# Mutations in a nanobody designed against Arabidopsis PURU1

The target is mitochondrial formyltetrahydrofolate deformylase 1 (PURU1) from Arabidopsis thaliana: GESLDSSVSPVLIPGVHVFHCQDAVGIVAKLSDCIAAKGGNILGYDVFVPENNNVFYSRSEFIFDPVKWPRSQVDEDFQTIAQRYGALNSVVRVPSIDPKYKIALLLSKQDHCLVEMLHKWQDGKLPVDITCVISNHERASNTHVMRFLERHGIPYHYVSTTKENKREDDILELVKDTDFLVLARYMQILSGNFLKGYGKDVINIHHGLLPSFKGGYPAKQAFDAGVKLIGATSHFVTEELDSGPIIEQMVESVSHRDNLRSFVQKSEDLEKKCLTRAIKSYCELRVLPYGTNKTVVF

The starting binder is a 121-residue nanobody (VHH): EVQLVESGGGLVQPGGSLRLSCAASGFTFSDHAMAWYRQAPGKGRELVASMTEKGWTYYAESVKGRFTISRDNAKNTLYLQMNSLRPEDTAVYYCAASGRHYGPLYRFEYWGQGTLVTVSS

Computed backbone of the complex, before any changes:
Amino acid sequence: GESLDSSVSPVLIPGVHVFHCQDAVGIVAKLSDCIAAKGGNILGYDVFVPENNNVFYSRSEFIFDPVKWPRSQVDEDFQTIAQRYGALNSVVRVPSIDPKYKIALLLSKQDHCLVEMLHKWQDGKLPVDITCVISNHERASNTHVMRFLERHGIPYHYVSTTKENKREDDILELVKDTDFLVLARYMQILSGNFLKGYGKDVINIHHGLLPSFKGGYPAKQAFDAGVKLIGATSHFVTEELDSGPIIEQMVESVSHRDNLRSFVQKSEDLEKKCLTRAIKSYCELRVLPYGTNKTVVF
Amino acid sequence: EVQLVESGGGLVQPGGSLRLSCAASGFTFSDHAMAWYRQAPGKGRELVASMTEKGWTYYAESVKGRFTISRDNAKNTLYLQMNSLRPEDTAVYYCAASGRHYGPLYRFEYWGQGTLVTVSS
Repeated sequence: GESLDSSVSPVLIPGVHVFHCQDAVGIVAKLSDCIAAKGGNILGYDVFVPENNNVFYSRSEFIFDPVKWPRSQVDEDFQTIAQRYGALNSVVRVPSIDPKYKIALLLSKQDHCLVEMLHKWQDGKLPVDITCVISNHERASNTHVMRFLERHGIPYHYVSTTKENKREDDILELVKDTDFLVLARYMQILSGNFLKGYGKDVINIHHGLLPSFKGGYPAKQAFDAGVKLIGATSHFVTEELDSGPIIEQMVESVSHRDNLRSFVQKSEDLEKKCLTRAIKSYCELRVLPYGTNKTVVF
Repeated sequence: EVQLVESGGGLVQPGGSLRLSCAASGFTFSDHAMAWYRQAPGKGRELVASMTEKGWTYYAESVKGRFTISRDNAKNTLYLQMNSLRPEDTAVYYCAASGRHYGPLYRFEYWGQGTLVTVSS
């Protein structure tokens, strides 16, 4: 709006733009000129052009005055450039204006990832709205995690499942209003029908260093194999178990001095950090699919 | 089960018009980007028009000004209004819906069986 006082300082807010098209001369210049022409200032710019694919990926971070460059005009200006380059994909997020991603968290017995995510969320370090927590294990209302959920108004839904009755229609109903789903040690395998019905991204944490040690007991497999590195892997869920595009991996050294309990504890510590970082990267538009089963993570 | 069912194709004279429809089921329609693709005999499948869940549209250069993509979220239906049709628009037209993107960029995972549009001179 109109200001009658020249002493009013603009409030600059951050924006993120992600762009994908066929590679061409001048793309970065055009995108950066768009931002500069509106008085925006680029704080970071990442570009990836893979060999032999003739495609271009970019992610820019900038600050701008939303009075001078309104939120809807930001979209329109980048969409005009996208159409000029025949691009299918131009995505903008403005975290201070745009709604946070809504997520649901699924887990089974182990809650170390859930607890870490709730703490990071409470501290403002995980930019999501948590719509609910779903588990196939019932929990007593007097536990720390359940009291936390109650204090913050986050529903906990117990959905009793078996291998023969995964109750996936019930879960689909509970998560229909989310932007993506987070499996924080949910040990029931989601079917292809669930994945198609949900139709949005599902992010998992695997308690092993994929592609090694797929399946349910990676710490024991790693211990028995005498490895010197263990890890955790956060990846997108596909119909093929533990094989979707990897978002984040974290590793830690182990030695003969680590017993199985130590392997498990180190793995759990990696899992909670790995999953949290993967979710943050996703929400910041840093995770881009590339090739058949790869990711660019800016 | 996700299903996309196209209708409205047919034979039309050059300069004529057709309206294609795509009925969608098995997912929350309003959350997904939608697109029309086409495939002429002997050619690859090409994007004709797309629309994000926020309503932003993209059109291939060859159809700009002649085709209009629209959606009705209440009816779970995607439309393509095709005006000023030309013989080169002859193709099987496919409805597509976004699915798991593996990030912020749109990927079209679900596809219909197609509807034939023939523009005869």

Numbering is sequential along each chain and follows no antibody scheme. Every verdict on binding, like every structure, comes from prediction rather than measurement.

The site has a largely nonpolar patch with polar and charged residues around it. In the starting model, binder CDR3 covers target V18, H20, L285 and L288, reaches target F236 and P245, and makes backbone hydrogen bonds to target D201 and N89. CDR2 lies along the target helix carrying E76, Q79 and Q83, while CDR1 meets the target loop at G199 and K200. Each candidate is built on the baseline, meaning the best design so far, and is compared with it.

## 1. H101K

Binder H101, in CDR3, hydrogen-bonds through its backbone to target D201. On this prediction, H101K would make binding about as strong as before, so the baseline stays.

Lysine keeps the backbone bond. Elsewhere, binder Y58 gains contacts with target G86 and A87 and binder Y102 reaches target P289, while binder D31 loses its salt bridge to target K200. These changes may offset one another.

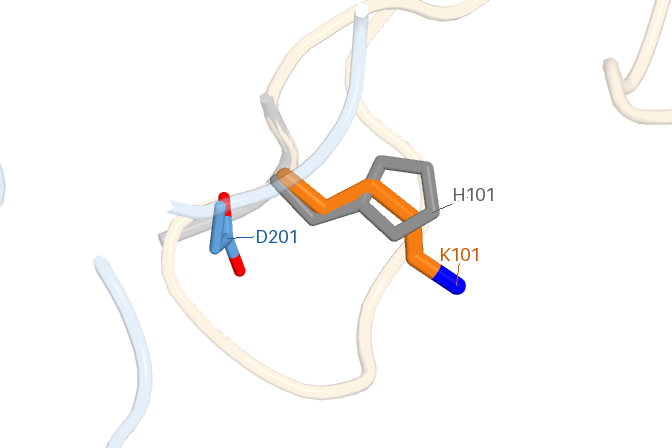
H101K is shown with target D201, with the old side chain in gray, the new one in orange and the target in blue. Dashes in these pictures mark polar contacts in a single prediction; only those that persist from model to model count as bonds in the text.

## 2. F27S

Binder F27, in CDR1, only grazes target G197. Placed in the baseline, F27S shifts predicted binding sharply for the worse and is dropped.

The mutant cannot be placed reliably on the target, and so slight a contact does not explain the loss. Phenylalanine at this position often tucks into the nanobody's own fold, so serine may leave CDR1 without support.

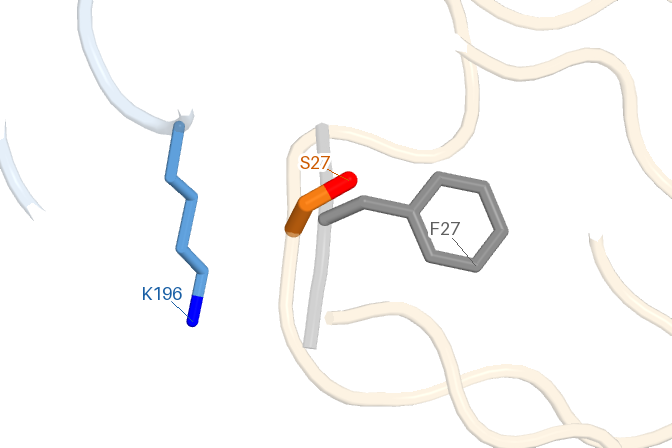
F27S is shown with target K196, with the old binder laid onto the new pose.

## 3. H101Y

This mutation puts a larger aromatic ring at binder H101, whose contact is the backbone bond to target D201. In this model, H101Y appears to leave the nanobody worse at binding, and it is not kept.

The backbone bond persists, but binder D31 and H32 lose target K200 and G199, respectively. Binder E1 gains a salt bridge to target K196 and binder L105 reaches target P289, apparently without making up for the loosened CDR1.

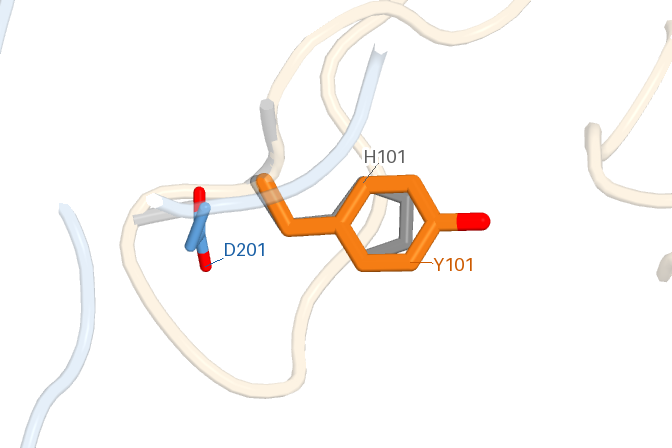
H101Y is shown with target D201.

## 4. H101R

Here a long, positively charged arginine replaces binder H101, the backbone partner of target D201. Predicted affinity is higher than the baseline's, and H101R is carried forward.

Arginine keeps the backbone bond, and binder Y102 gains target P289. Positive charge may suit the neighborhood of the acidic D201, but no salt bridge to it appears, and lysine brings no gain. One possible distinction is that arginine, unlike lysine or tyrosine, preserves the bridge from binder D31 to target K200.

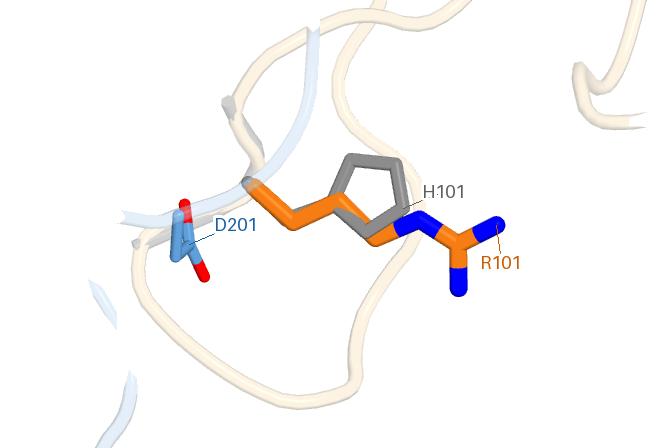
H101R is shown with target D201.

## 5. G103S

Binder G103, in CDR3, also makes a backbone hydrogen bond to target D201. The G103S mutant is expected to bind far less avidly than the baseline, so glycine stays.

The model settles on no dependable arrangement of the complex. Glycine permits backbone angles and close approaches that other residues resist, and the loop probably needs one or both here.

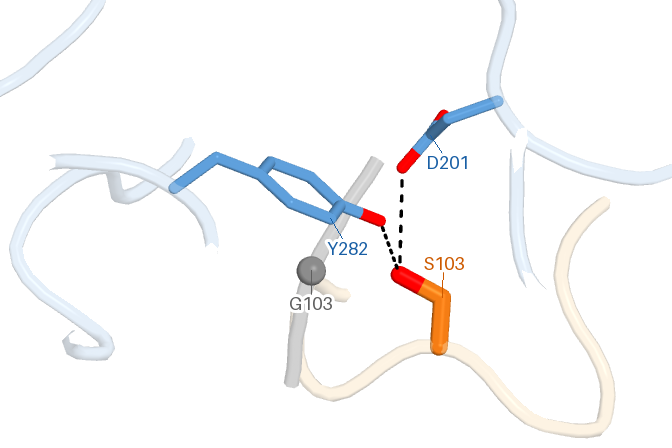
G103S is shown with target D201 and Y282, with the old binder laid onto the new pose.

## 6. P104S

Binder P104, in CDR3, rests against target L285 and L288. On this prediction, P104S would make binding much weaker, and the baseline is unchanged.

The new pose is too uncertain to assign contacts. A small polar serine plausibly gives up both the nonpolar surface that suits the leucines and the backbone restraint of the proline ring.

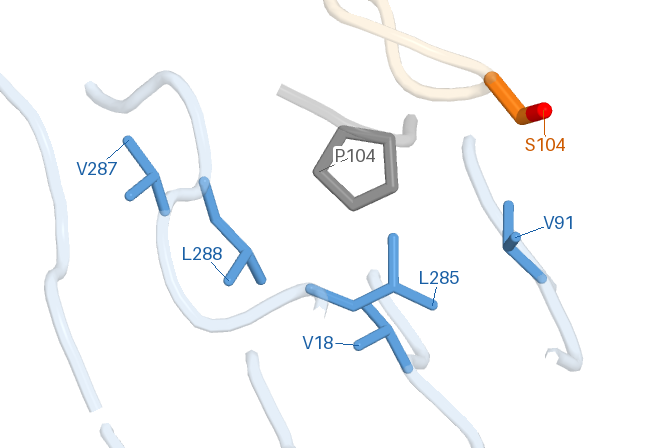
P104S is shown with target V18, V91, L285, V287 and L288.

## 7. P104Q

A longer polar side chain now replaces binder P104 beside target L285 and L288. Placed in the baseline, P104Q leaves predicted binding about where it was, and proline is retained.

Glutamine contacts target Y282 and L285 and hydrogen-bonds to target Y101 and the backbone of Y282. Its own backbone pairs with that of target V287. These bonds, some probably beyond serine's reach, may compensate for the lost proline and for binder L105 leaving target V18.

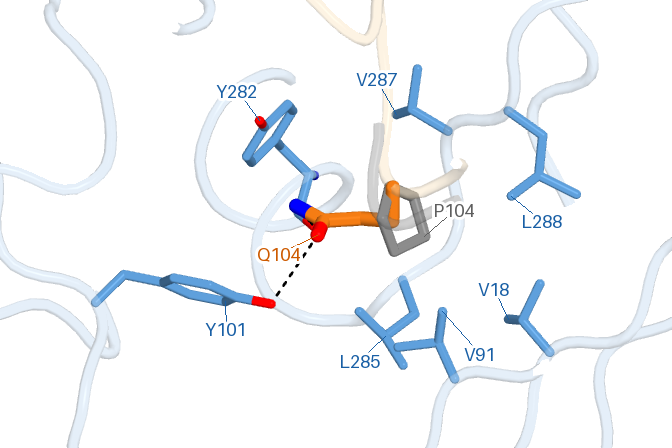
P104Q is shown with target residues including Y101, Y282, L285 and V287.

## 8. R101E

This mutation reverses the charge of binder R101, whose backbone bonds to target D201. In this model, R101E appears to leave the nanobody far worse at binding, so arginine remains.

No trustworthy pose emerges. Repulsion between glutamate and target D201 is a reasonable inference, and it could disturb the neighboring CDR3 backbone bonds as well. Negative charge seems costly here, even though the lysine candidate suggests that positive charge alone is not enough to help.

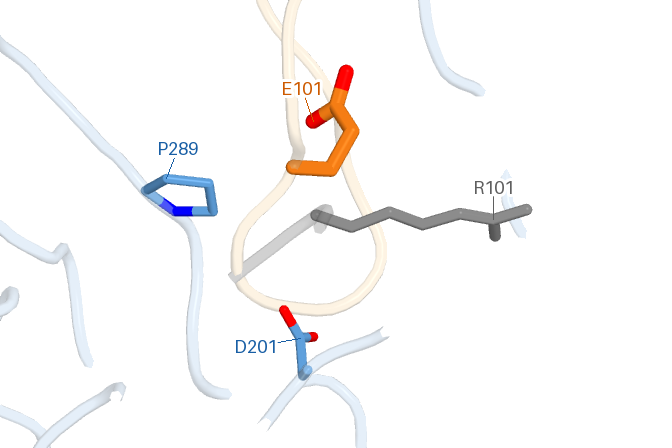
R101E is shown with target D201 and P289.

## 9. Y58V

Binder Y58, in CDR2, lies against target Q83 and G86 and hydrogen-bonds to the G86 backbone. Computed affinity for Y58V is higher, and this candidate becomes the baseline.

Valine touches target G86 and A87 without the hydrogen bond, and binder H32 leaves target G199. A compact nonpolar side chain may fit these small loop residues better than a bulky ring does.

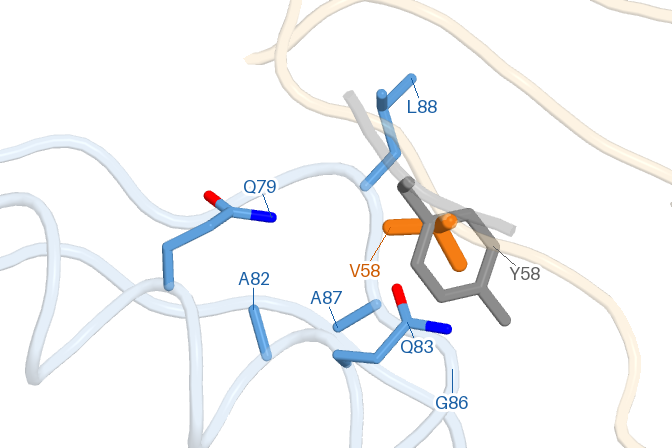
Y58V is shown with target residues including Q83, G86, A87 and L88.

## 10. W56T

Binder W56, in CDR2, covers E76 and Q79 on the target helix. By prediction, the W56T mutant should bind far less avidly than the baseline, and it is set aside.

Threonine reaches only Q79. Binder V58 also loses target G86 and A87, and binder Y102 loses target T238, although CDR1 regains target G199 and K200. The broad indole ring probably seats CDR2 on the helix in a way that a short side chain cannot.

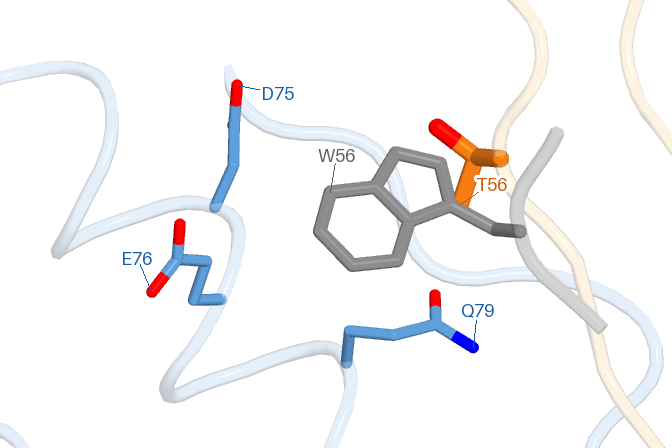
W56T is shown with target D75, E76 and Q79.

## 11. Y102M

Binder Y102, in CDR3, contacts target F236, T238, P245 and P289, and its backbone bonds to target D201. On this prediction, Y102M would make binding much weaker, so tyrosine stays.

Methionine keeps the backbone bond, F236 and P245, but misses T238 and P289. Binder R101 also loses its bond to target D201, and binder R100 its salt bridge to target E239. The rigid ring likely both fills this surface and positions the adjacent loop residues, which flexible methionine may do poorly.

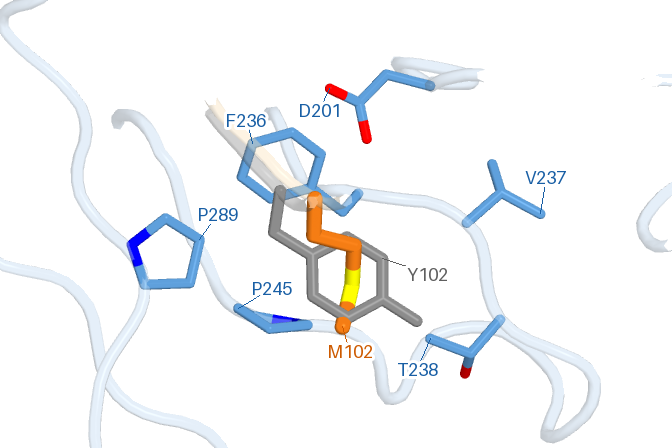
Y102M is shown with target residues including D201, F236, T238, P245 and P289.

## 12. S50G and L105F

This candidate combines S50G in CDR2 with L105F in CDR3. Binder S50 only brushes target L88, while binder L105 contacts target H20, Y57, N89 and L288. Together the mutations shift predicted binding favorably, and both enter the baseline.

G50 remains at the margin of L88. F105 keeps the leucine's partners and adds target V18, F19, V91 and P289. Binder V58 gains target Q83 and L88, and binder framework residue K64 bonds to the Q83 backbone, while binder Y102 gives up P289. The larger ring may fill the nonpolar patch better, and glycine may let CDR2 settle closer, but neither mutation is tested alone, so neither can be given the credit.

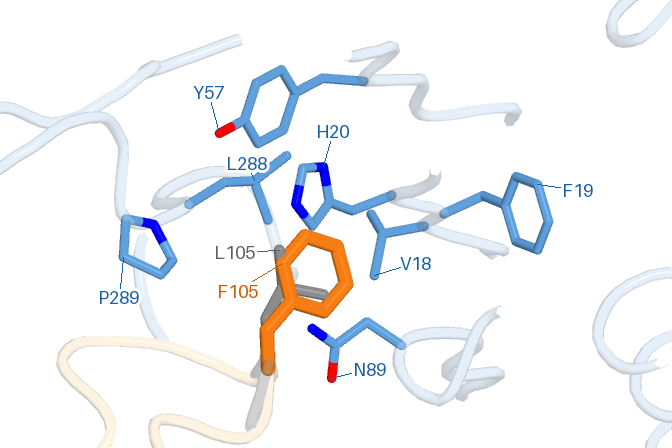
L105F is shown with target V18, F19, H20, Y57, N89, L288 and P289.

## 13. P104V

In the current baseline, binder P104 touches target V91, L285 and L288. In this model, P104V appears to leave the nanobody worse at binding, and it is not adopted.

Valine retains only L285, although binder G103 gains a backbone bond to target Y282. Nonpolar character alone seems insufficient. Taken with serine and glutamine, the result suggests that this position needs either proline's shape or compensating hydrogen bonds of its own.

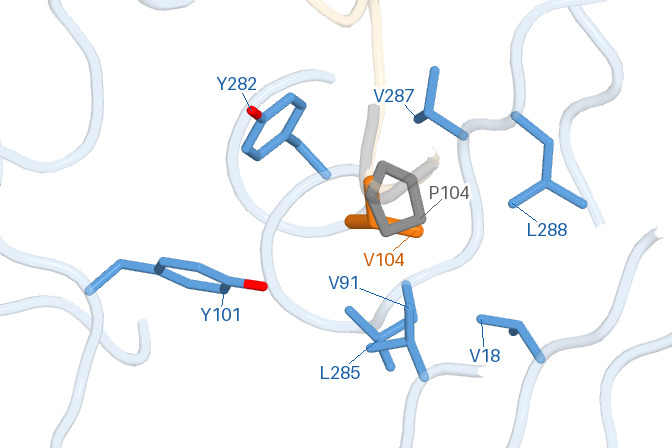
P104V is shown with target residues including V91, Y282, L285 and L288.

## 14. R100I

Binder R100, in CDR3, lies against target G199 and K200 and forms a salt bridge with target E239. Predicted affinity for R100I exceeds the baseline's, and the mutation is kept.

Isoleucine contacts target G199 and D201 and gives up the salt bridge. Exposed salt bridges often contribute little because water competes for both charges, and a branched side chain may steady the loop beside D201. The contacts alone do not settle the reason.

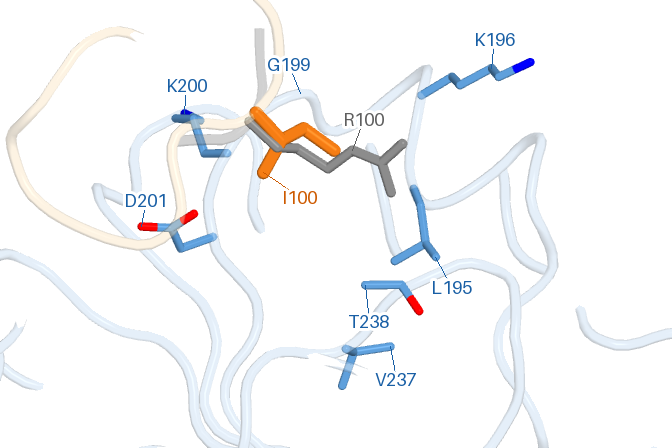
R100I is shown with target residues including G199, K200 and D201.

## The resulting design

The best design carries S50G, Y58V, R100I, H101R and L105F: EVQLVESGGGLVQPGGSLRLSCAASGFTFSDHAMAWYRQAPGKGRELVAGMTEKGWTVYAESVKGRFTISRDNAKNTLYLQMNSLRPEDTAVYYCAASGIRYGPFYRFEYWGQGTLVTVSS

It is predicted to bind far better than the starting nanobody, and its interface is modelled with confidence.

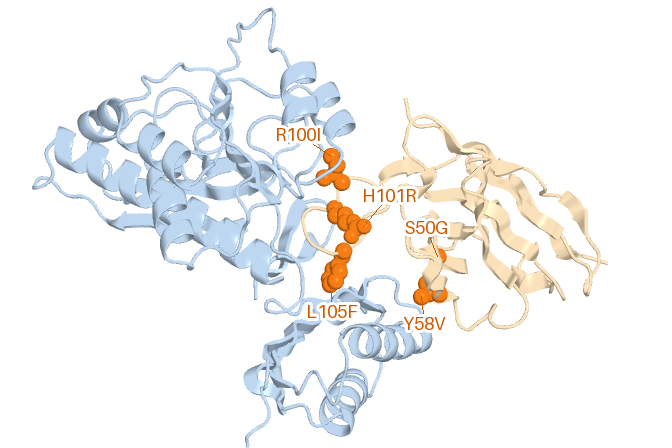
The final complex is shown with the target in pale blue, the binder in pale orange and side chains that differ from the start as orange spheres.

## What the predictions favor

The predictions favor an interface carried by binder CDR3, with backbone hydrogen bonds to target D201 and N89 and ring side chains on the nearby nonpolar surfaces. They prefer tyrosine at binder 102 against target F236 and P245, glycine at 103, and proline at 104 against target L285 and L288, with glutamine a comparable alternative in the one background tested. Phenylalanine at 105 is favored in combination with glycine at 50. Isoleucine is preferred to arginine at 100, while arginine is the best residue tried at 101. In CDR2, the models favor a broad tryptophan at 56 on the target helix and a compact valine at 58 against the adjoining loop.

The binder changes to avoid, on these predictions, are glutamate or tyrosine at 101, methionine at 102, even a small serine side chain at 103, and serine or valine at 104. Replacing the aromatic ring at 56 or 27 with a small polar group is also strongly disfavored, even though F27 hardly meets the target.